Interviewer: The target is the PTS lactose/cellobiose transporter subunit IIA from an unclassified Enterococcus.

Target sequence: MDKEVISEEQVIMGIIINGGDARSKAIKAIQKAKSSDFEIANELLKECKESLCKAHNVQTELIQEEIRRTDTVSYTHLDVYKRQIYL

Starting minibinder: DDDDDKADLKKALIDAWRALVEALKELVRAFAGSDDNDFVDKLETVADEFDEVDAEPVDGDDDDRELLRKAFKINEKMLKVLEDIAEEID

Predicted starting complex, target first:
């Protein structure tokens, strides 16, 4: 078993899933805002932002992995692992 | 191991981000109670940028990487707008 823990395809799918979760939260927030349930709508908006931030962080790692393509490591967050290994 | 599959997946990512932008525009309208809002205008600009990226011709792996980088920049703009929206209604 010499497959990576997470492949580029799996990373892209993870970004899509987190974006879809953010969209789901936004849709639920719309329903609550239309019902004048603004406290819950605001909480859902914060959850939407959190999902979007997760997707954004994964996108950033994909770009950094592309730059560092000299050796494949079977982990997400390759930059963090490389620093831990070589420190 | 088909490069067409990877290109389709990256296009699906851009389409998913466009769909999120449309949902966020509707959310702002629901909070504001009107169609005329600066945040909606900002989100329309983000959607236009995704449309521009989606319309660009794709010819090879370098173009796929460039599409992804452009989508990341546009996504960062979307995140900043969302942060500003959250601050406004908080």
């Amino acid at each position: 078993m010499d497959k990576e823990v997470i492949s580029e395809e799996q990373v892209i799918m993870g970004i899509i899933i987190n974006g879809g979760d953010a969209r789901s939260k936004a849709i639920k927030a719309i329903q609550k805002a239309k019902s004048s349930d603004f406290e819950i709508a605001n909480e859902l908006l914060k959850e939407c932002k959190e999902s979007l931030c997760k997707a954004h962080n994964v996108q950033t790692e994909l770009i950094q992995e592309e730059i560092r393509r000299t050796d494949t490591v079977s982990y997400t967050h390759l930059d963090v692992y490389k620093r831990q290994i070589y420190l | 191991d088909d490069d067409d599959d990877k290109a389709d997946l990256k296009k699906a990512l851009i389409d998913a981000w466009r769909a999120l932008v449309e949902a966020l525009k509707e959310l702002v309208r629901a909070f504001a109670g009107s169609d005329d809002n600066d945040f909606v205008d900002k989100l329309e600009t983000v959607a236009d940028e995704f449309d521009e990226v989606d319309a660009e011709p794709v010819d090879g792996d370098d173009d796929d990487r460039e599409l992804l980088r452009k989508a990341f920049k546009i996504n960062e703009k979307m995140l900043k707008v969302l942060e500003d929206i959250a601050e406004e209604i908080d």

Designer: All structures and binding outcomes here are computed predictions, not measurements.

Interviewer: How does E26M/R65E/L68T/D90Y compare with the start?

Designer: It ranks far lower, with no reliable placement on the target. Binder E26 and D90 had formed salt bridges with target K34 and K46, and binder L68 had rested on target L62. Losing those charges and that leucine could matter, as could putting E65 beside the target's acidic E66.

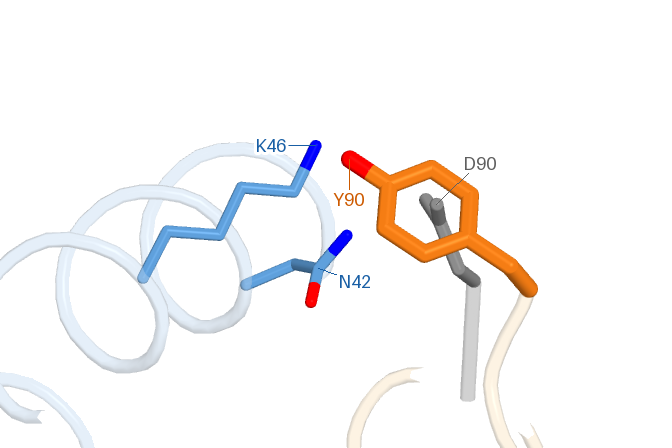
D90Y overlaid on the earlier pose near target N42 and K46, with the old side chain gray, the new orange and target residues blue. Dashes in these pictures mark polar contacts in a single prediction; the text follows the consensus of the predictions, so the two can differ.

Interviewer: What about K6S/L9R/F72E/I85N?

Designer: Predicted affinity drops sharply, and the pose is again uncertain. K6S removes a salt bridge to target E8, while L9R and F72E put charges where hydrophobic side chains met target I12, L62 and I63. Their separate effects are unknown.

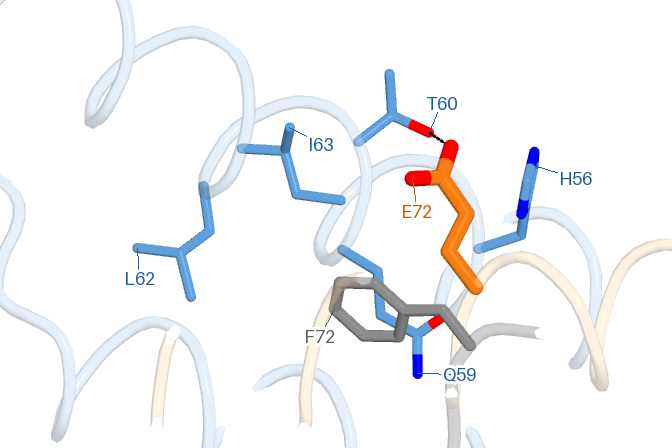
F72E near target Q59, L62 and I63.

Interviewer: And L9N alone?

Designer: It ranks lower. The binder's leucine, on helix 1, lay against target E9 and I12. Asparagine yields no dependable pose, suggesting that this patch favors a nonpolar partner.

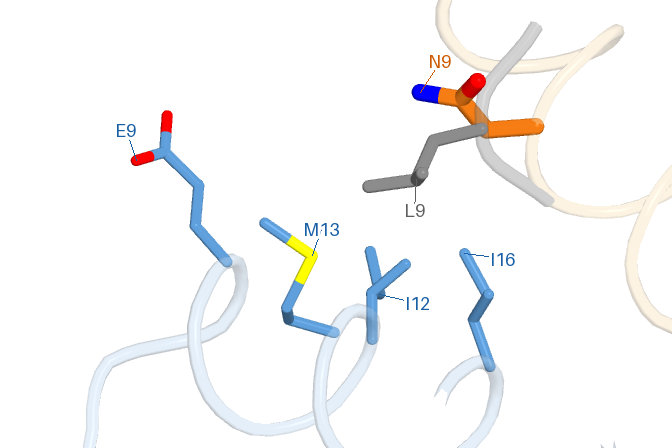
L9N near target E9, I12, M13 and I16.

Interviewer: Where does D5R/R65S/F72A/A86E land?

Designer: It ranks higher and becomes the incumbent. Binder R5 now reaches target E9, and binder E86 forms a salt bridge with target K49. Binder S65 hydrogen-bonds to target E66, replacing an arginine close to the target's like-charged R69. Binder A72 touches only target Q59, but binder L68 takes up contact with target I63. Better charge matching may explain the gain, though no mutation is isolated.

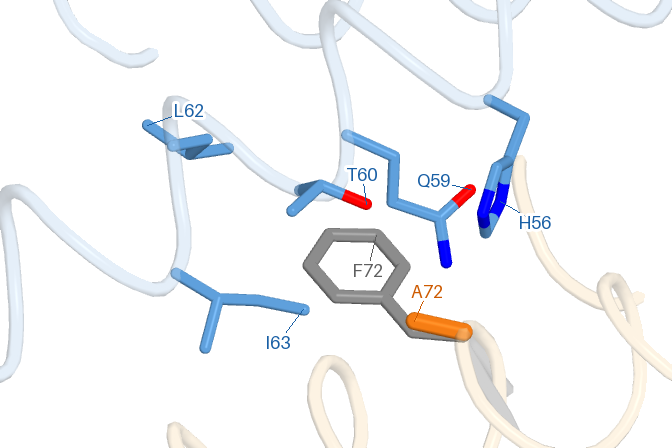
F72A near target Q59, L62 and I63.

Interviewer: With those carried forward, what does A30N do?

Designer: It is expected to reduce affinity. The alanine only grazed the target around A33. Asparagine leans on target K34, which also gains a salt bridge from binder E26, so the contacts don't explain the decline.

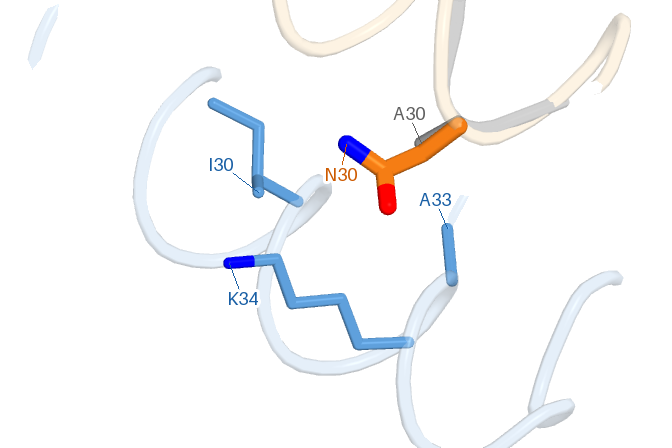
A30N near target I30, A33 and K34.

Interviewer: How about L79V, on helix 3?

Designer: This design ranks lower. Leucine spanned target L52, C53 and H56, whereas valine reaches only L52, and binder E83 slips off target K49. The site probably needs leucine's length.

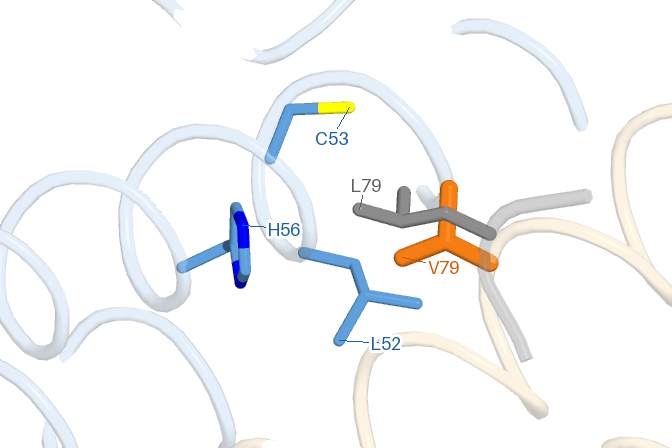
L79V near target L52, C53 and H56.

Interviewer: What happens with L9R/L13I/F31R/R69M?

Designer: Expected affinity falls. Binder I13 and M69 add contacts with target I12 and I63, but R9 misses target M13, which leucine touched. Binder R31 trades the ring's packing on target F38 and A41 for a hydrogen bond to target N42. Giving up those hydrophobic contacts may outweigh the additions.

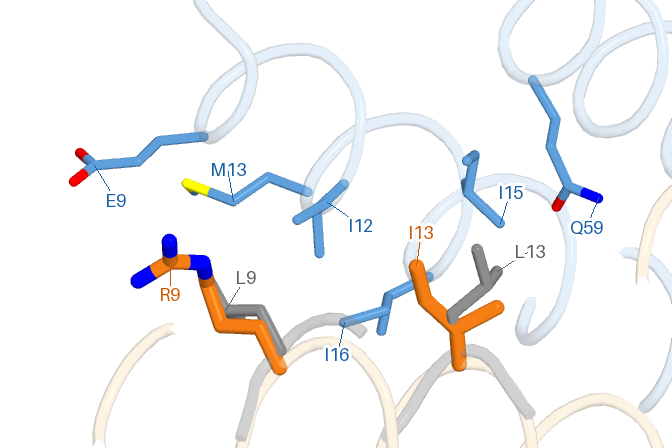
L9R and L13I near target E9, I12, M13, I15 and I16.

Interviewer: And A12Q/N75V/E86A?

Designer: It ranks below the incumbent. Binder position 12 still just brushes target I16, and binder V75 settles against target H56. E86A removes the salt bridge to target K49, a plausible cost.

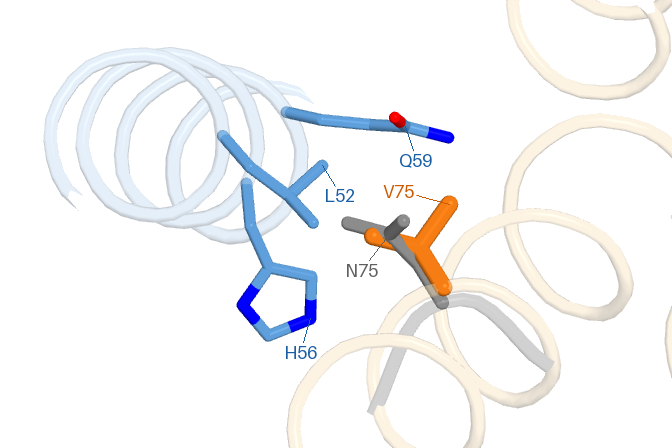
N75V near target L52, H56 and Q59.

Interviewer: What does E88A do?

Designer: The ranking is essentially unchanged, so the incumbent stays. Neither side chain makes lasting contact with the target from this spot late in helix 3.

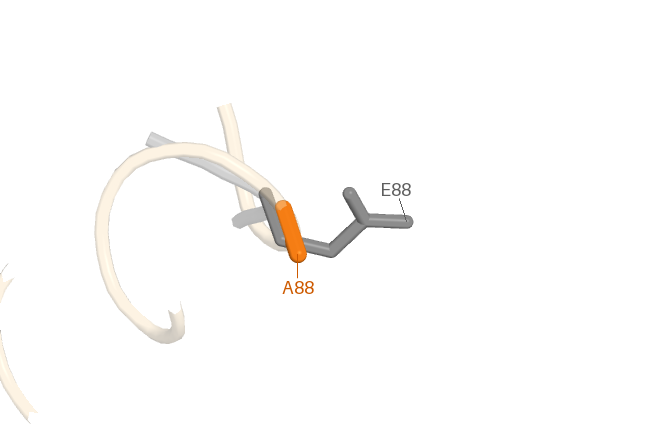
E88A, with no target residue close enough to draw.

Interviewer: And L82Q, on the same helix?

Designer: That is expected to reduce affinity greatly. The leucine lay against target K49, and in the starting design against L45 and C48 too. Glutamine leaves no trustworthy pose, probably because its polar amide suits this hydrocarbon surface poorly.

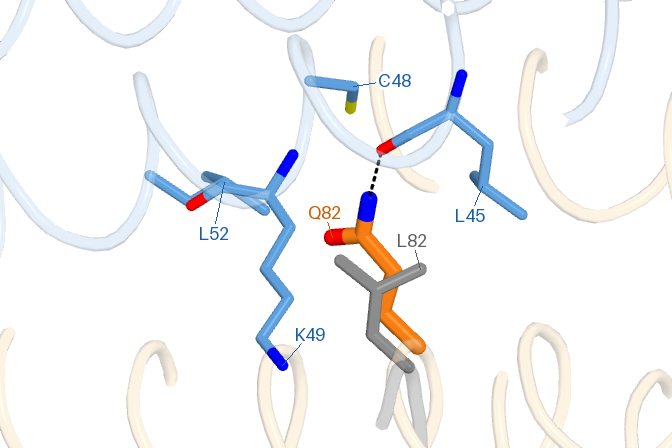
L82Q near target L45, C48, K49 and L52.

Interviewer: How does A23G/F31M/E76R/E83I fare?

Designer: It ranks much lower, without a credible pose. Binder F31 had covered target F38 and A41, while binder E76 and E83 met target H56 and K49. Losing the ring and two acids near basic residues could contribute, and glycine may loosen helix 1.

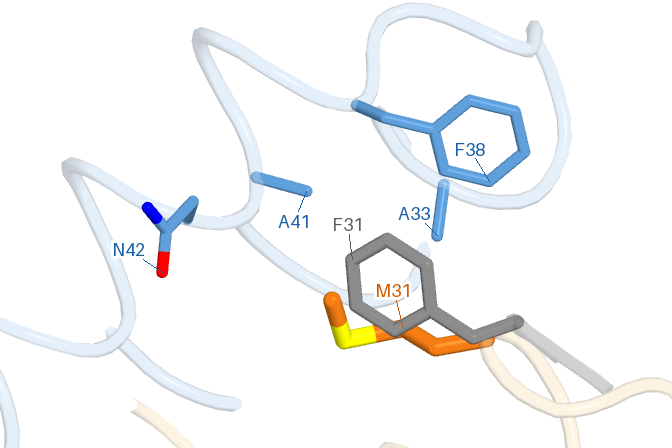
F31M near target A33, F38, A41 and N42.

Interviewer: What about K10Y/L79A/E83Q/E86D?

Designer: Predicted affinity declines. Binder Y10 swaps a salt bridge with target E8 for a hydrogen bond, and binder Q83 and D86 still engage target K49. Binder A79 hardly reaches target L52 and abandons C53 and H56, echoing the loss with valine.

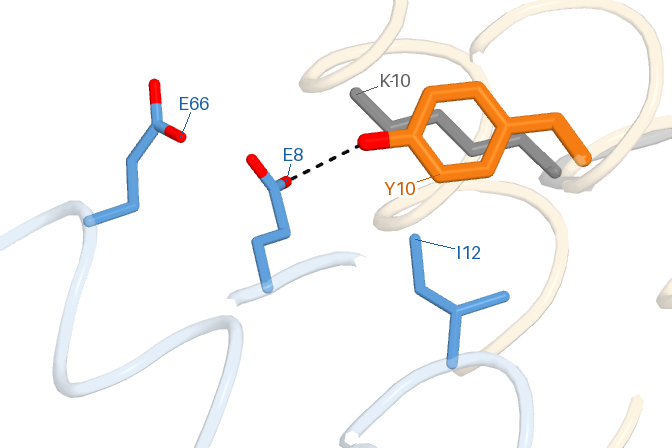
K10Y near target E8 and I12.

Interviewer: And A12L/A16V/A23G, all on helix 1?

Designer: The design ranks lower. Binder L12 and V16 gain packing on target I16 and G19, but binder G23 keeps only a faint touch on target I30, and binder K10 loses its salt bridge to target E8. Glycine could be weakening the helix, though the cause is unresolved.

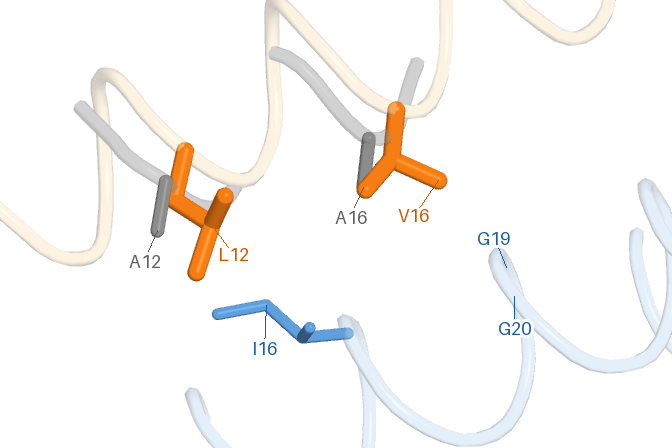
A16V and A12L near target I16, G19 and G20.

Interviewer: What comes of L13K/A19S/A23L?

Designer: A large loss of affinity is expected, and no pose is convincing. Lysine brings charge to where leucine met target I15 and I16. Serine replaces an alanine against target R23, and the new leucine may crowd the space beside target A26 and I27.

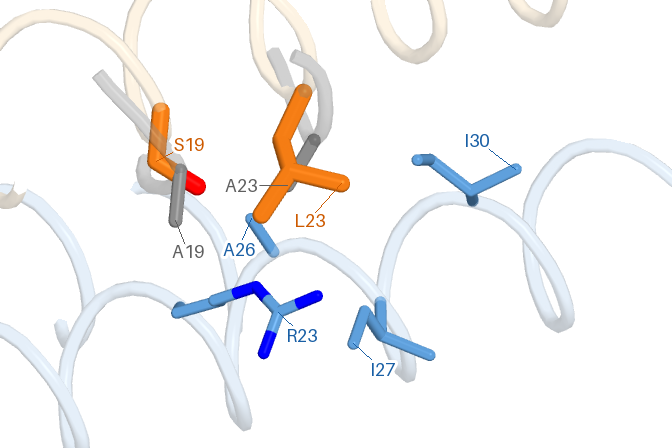
A23L and A19S near target R23, A26, I27 and I30.

Interviewer: How does N75T do?

Designer: It is expected to enhance affinity and becomes the incumbent. In the previous incumbent, asparagine scarcely touched target L52 and H56. Threonine hydrogen-bonds to target H56 and Q59, so its hydroxyl seems well placed. The gain comes despite binder K6 and K10 losing their salt bridges to target E8.

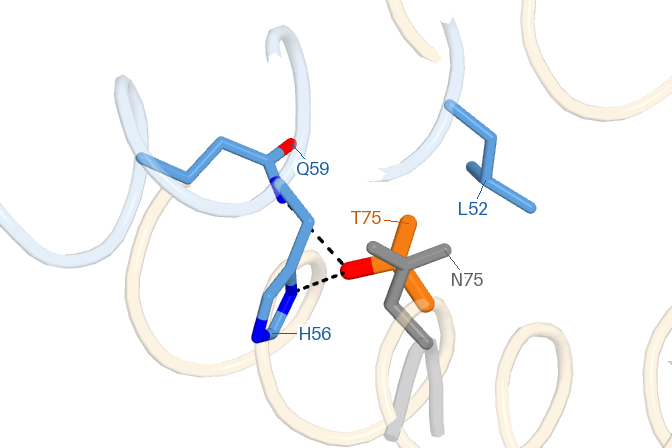
N75T near target L52, H56 and Q59.

Interviewer: On that background, what about D1S/K10L/A19G?

Designer: It ranks higher, and all three are kept. Binder L10 rests on target I12, where the lysine had lost contact. Binder G19 replaces alanine's packing on target R23 with a backbone hydrogen bond, and binder K6 regains its salt bridge to target E8. Binder S1 stays clear of the target. Either new contact could be helping.

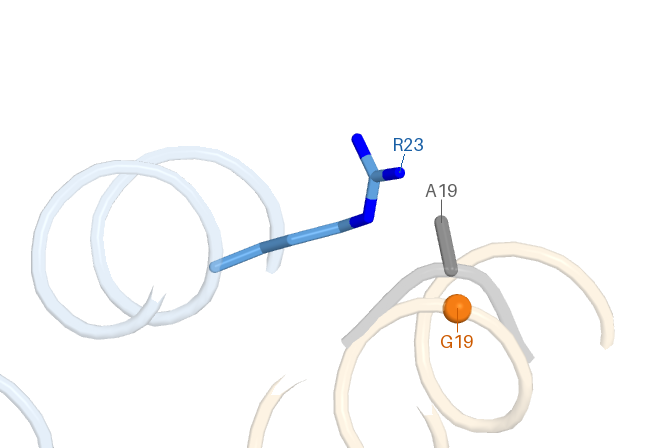
A19G near target R23.

Interviewer: And A16T/A32P/I89M?

Designer: Predicted affinity rises, making this the incumbent. Binder T16 fits against target G19, whose missing side chain leaves room. In the loop, binder P32 newly meets target F38, and binder F31 extends to target A33 and N42. Binder M89 trades packing on target N42 for a backbone hydrogen bond. Broader coverage may be the reason, although binder T75 loses its hydrogen bond to target H56.

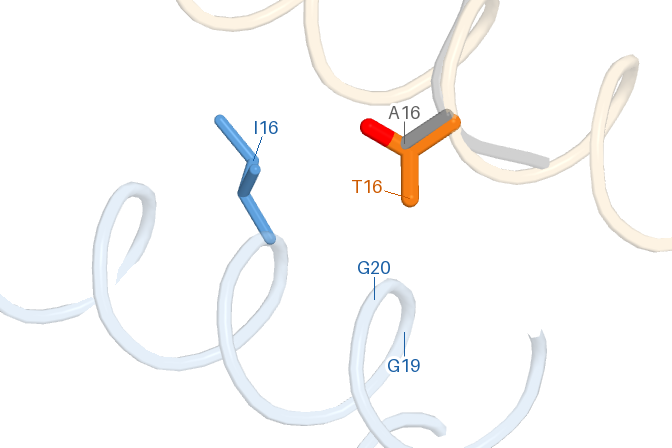
A16T near target I16, G19 and G20.

Interviewer: What does A12Q/T45D/E83D change?

Designer: It ranks about level, so it isn't kept. Binder Q12 only skims target I16, and position 45, on helix 2, stays off the interface. Binder D83 turns packing on target K49 into a salt bridge, with no evident net benefit.

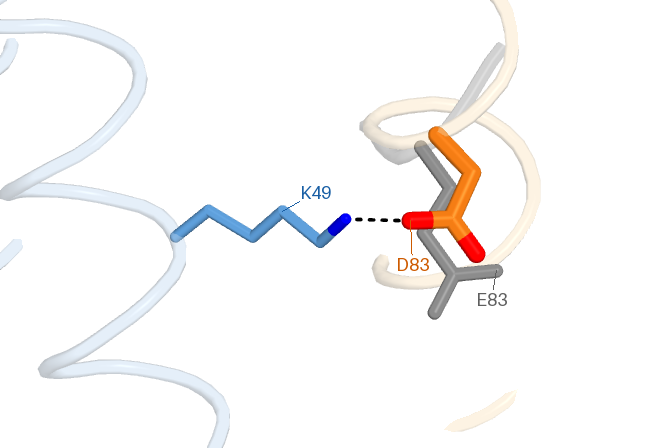
E83D near target K49.

Interviewer: And A30N/G33N/A71T?

Designer: No real change in affinity is expected, and the incumbent stands. Binder N30 adds contact with target K34, while binder N33 makes none. Binder T71 gains a hydrogen bond to target Q59 as binder W17 and T75 lose theirs, perhaps just an exchange of partners.

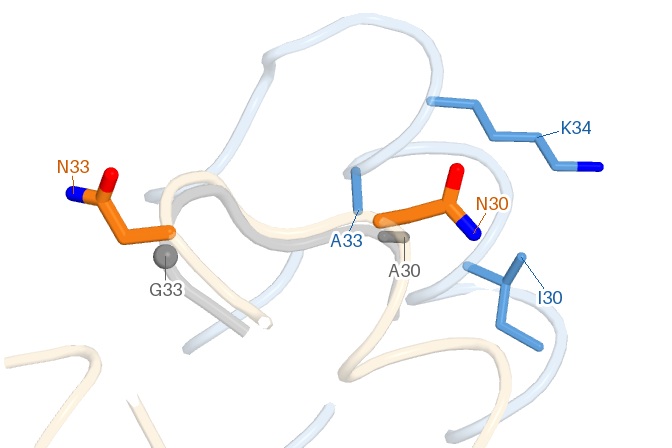
A30N and G33N near target I30, A33 and K34.

Interviewer: Which design is best overall?

Designer: The one combining D5R/R65S/F72A/A86E, N75T, D1S/K10L/A19G and A16T/A32P/I89M. It ranks far above the start, with a confidently predicted interface.

Final sequence: SDDDRKADLLKALIDTWRGLVEALKELVRAFPGSDDNDFVDKLETVADEFDEVDAEPVDGDDDDSELLRKAAKITEKMLKVLEDIEEEMD

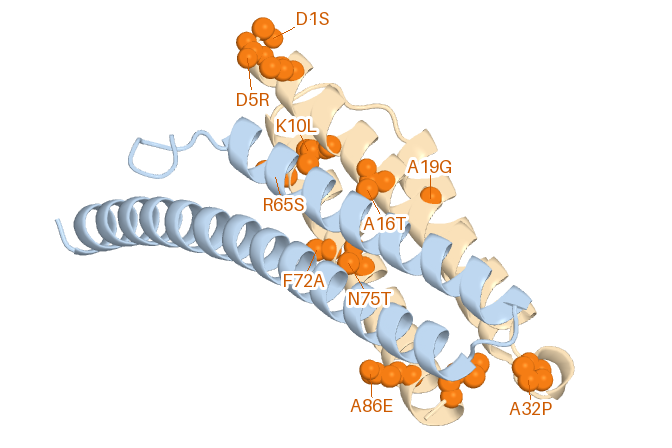
The final complex, with the target pale blue, the binder pale orange and side chains that differ from the start as orange spheres.

Interviewer: So what does this target want from a binder?

Designer: The predictions favor a long hydrophobic face built from helices 1 and 3. Binder L9, L10 and L13 cover the target from I12 to I16. Binder W17, L20, M78 and L79 surround target L52, binder L27 and L82 meet target L45, and binder F31 and P32 cover target F38. Single mutations support leucine at 9, 79 and 82, while the other roles rest on contacts or combined mutations.

They also favor threonine at binder position 75, beside target H56 and Q59, and complementary charges at the ends: binder R5 and K6 against target E9 and E8, and binder E86 and D90 against target K49 and K46. The best design keeps small side chains at binder positions 16, 19 and 23.

The changes to avoid are polar replacements at binder positions 9 and 82 and shorter side chains at 79. More tentatively, the predictions disfavor charge at 13, losing the ring at 31 and replacing alanine at 23.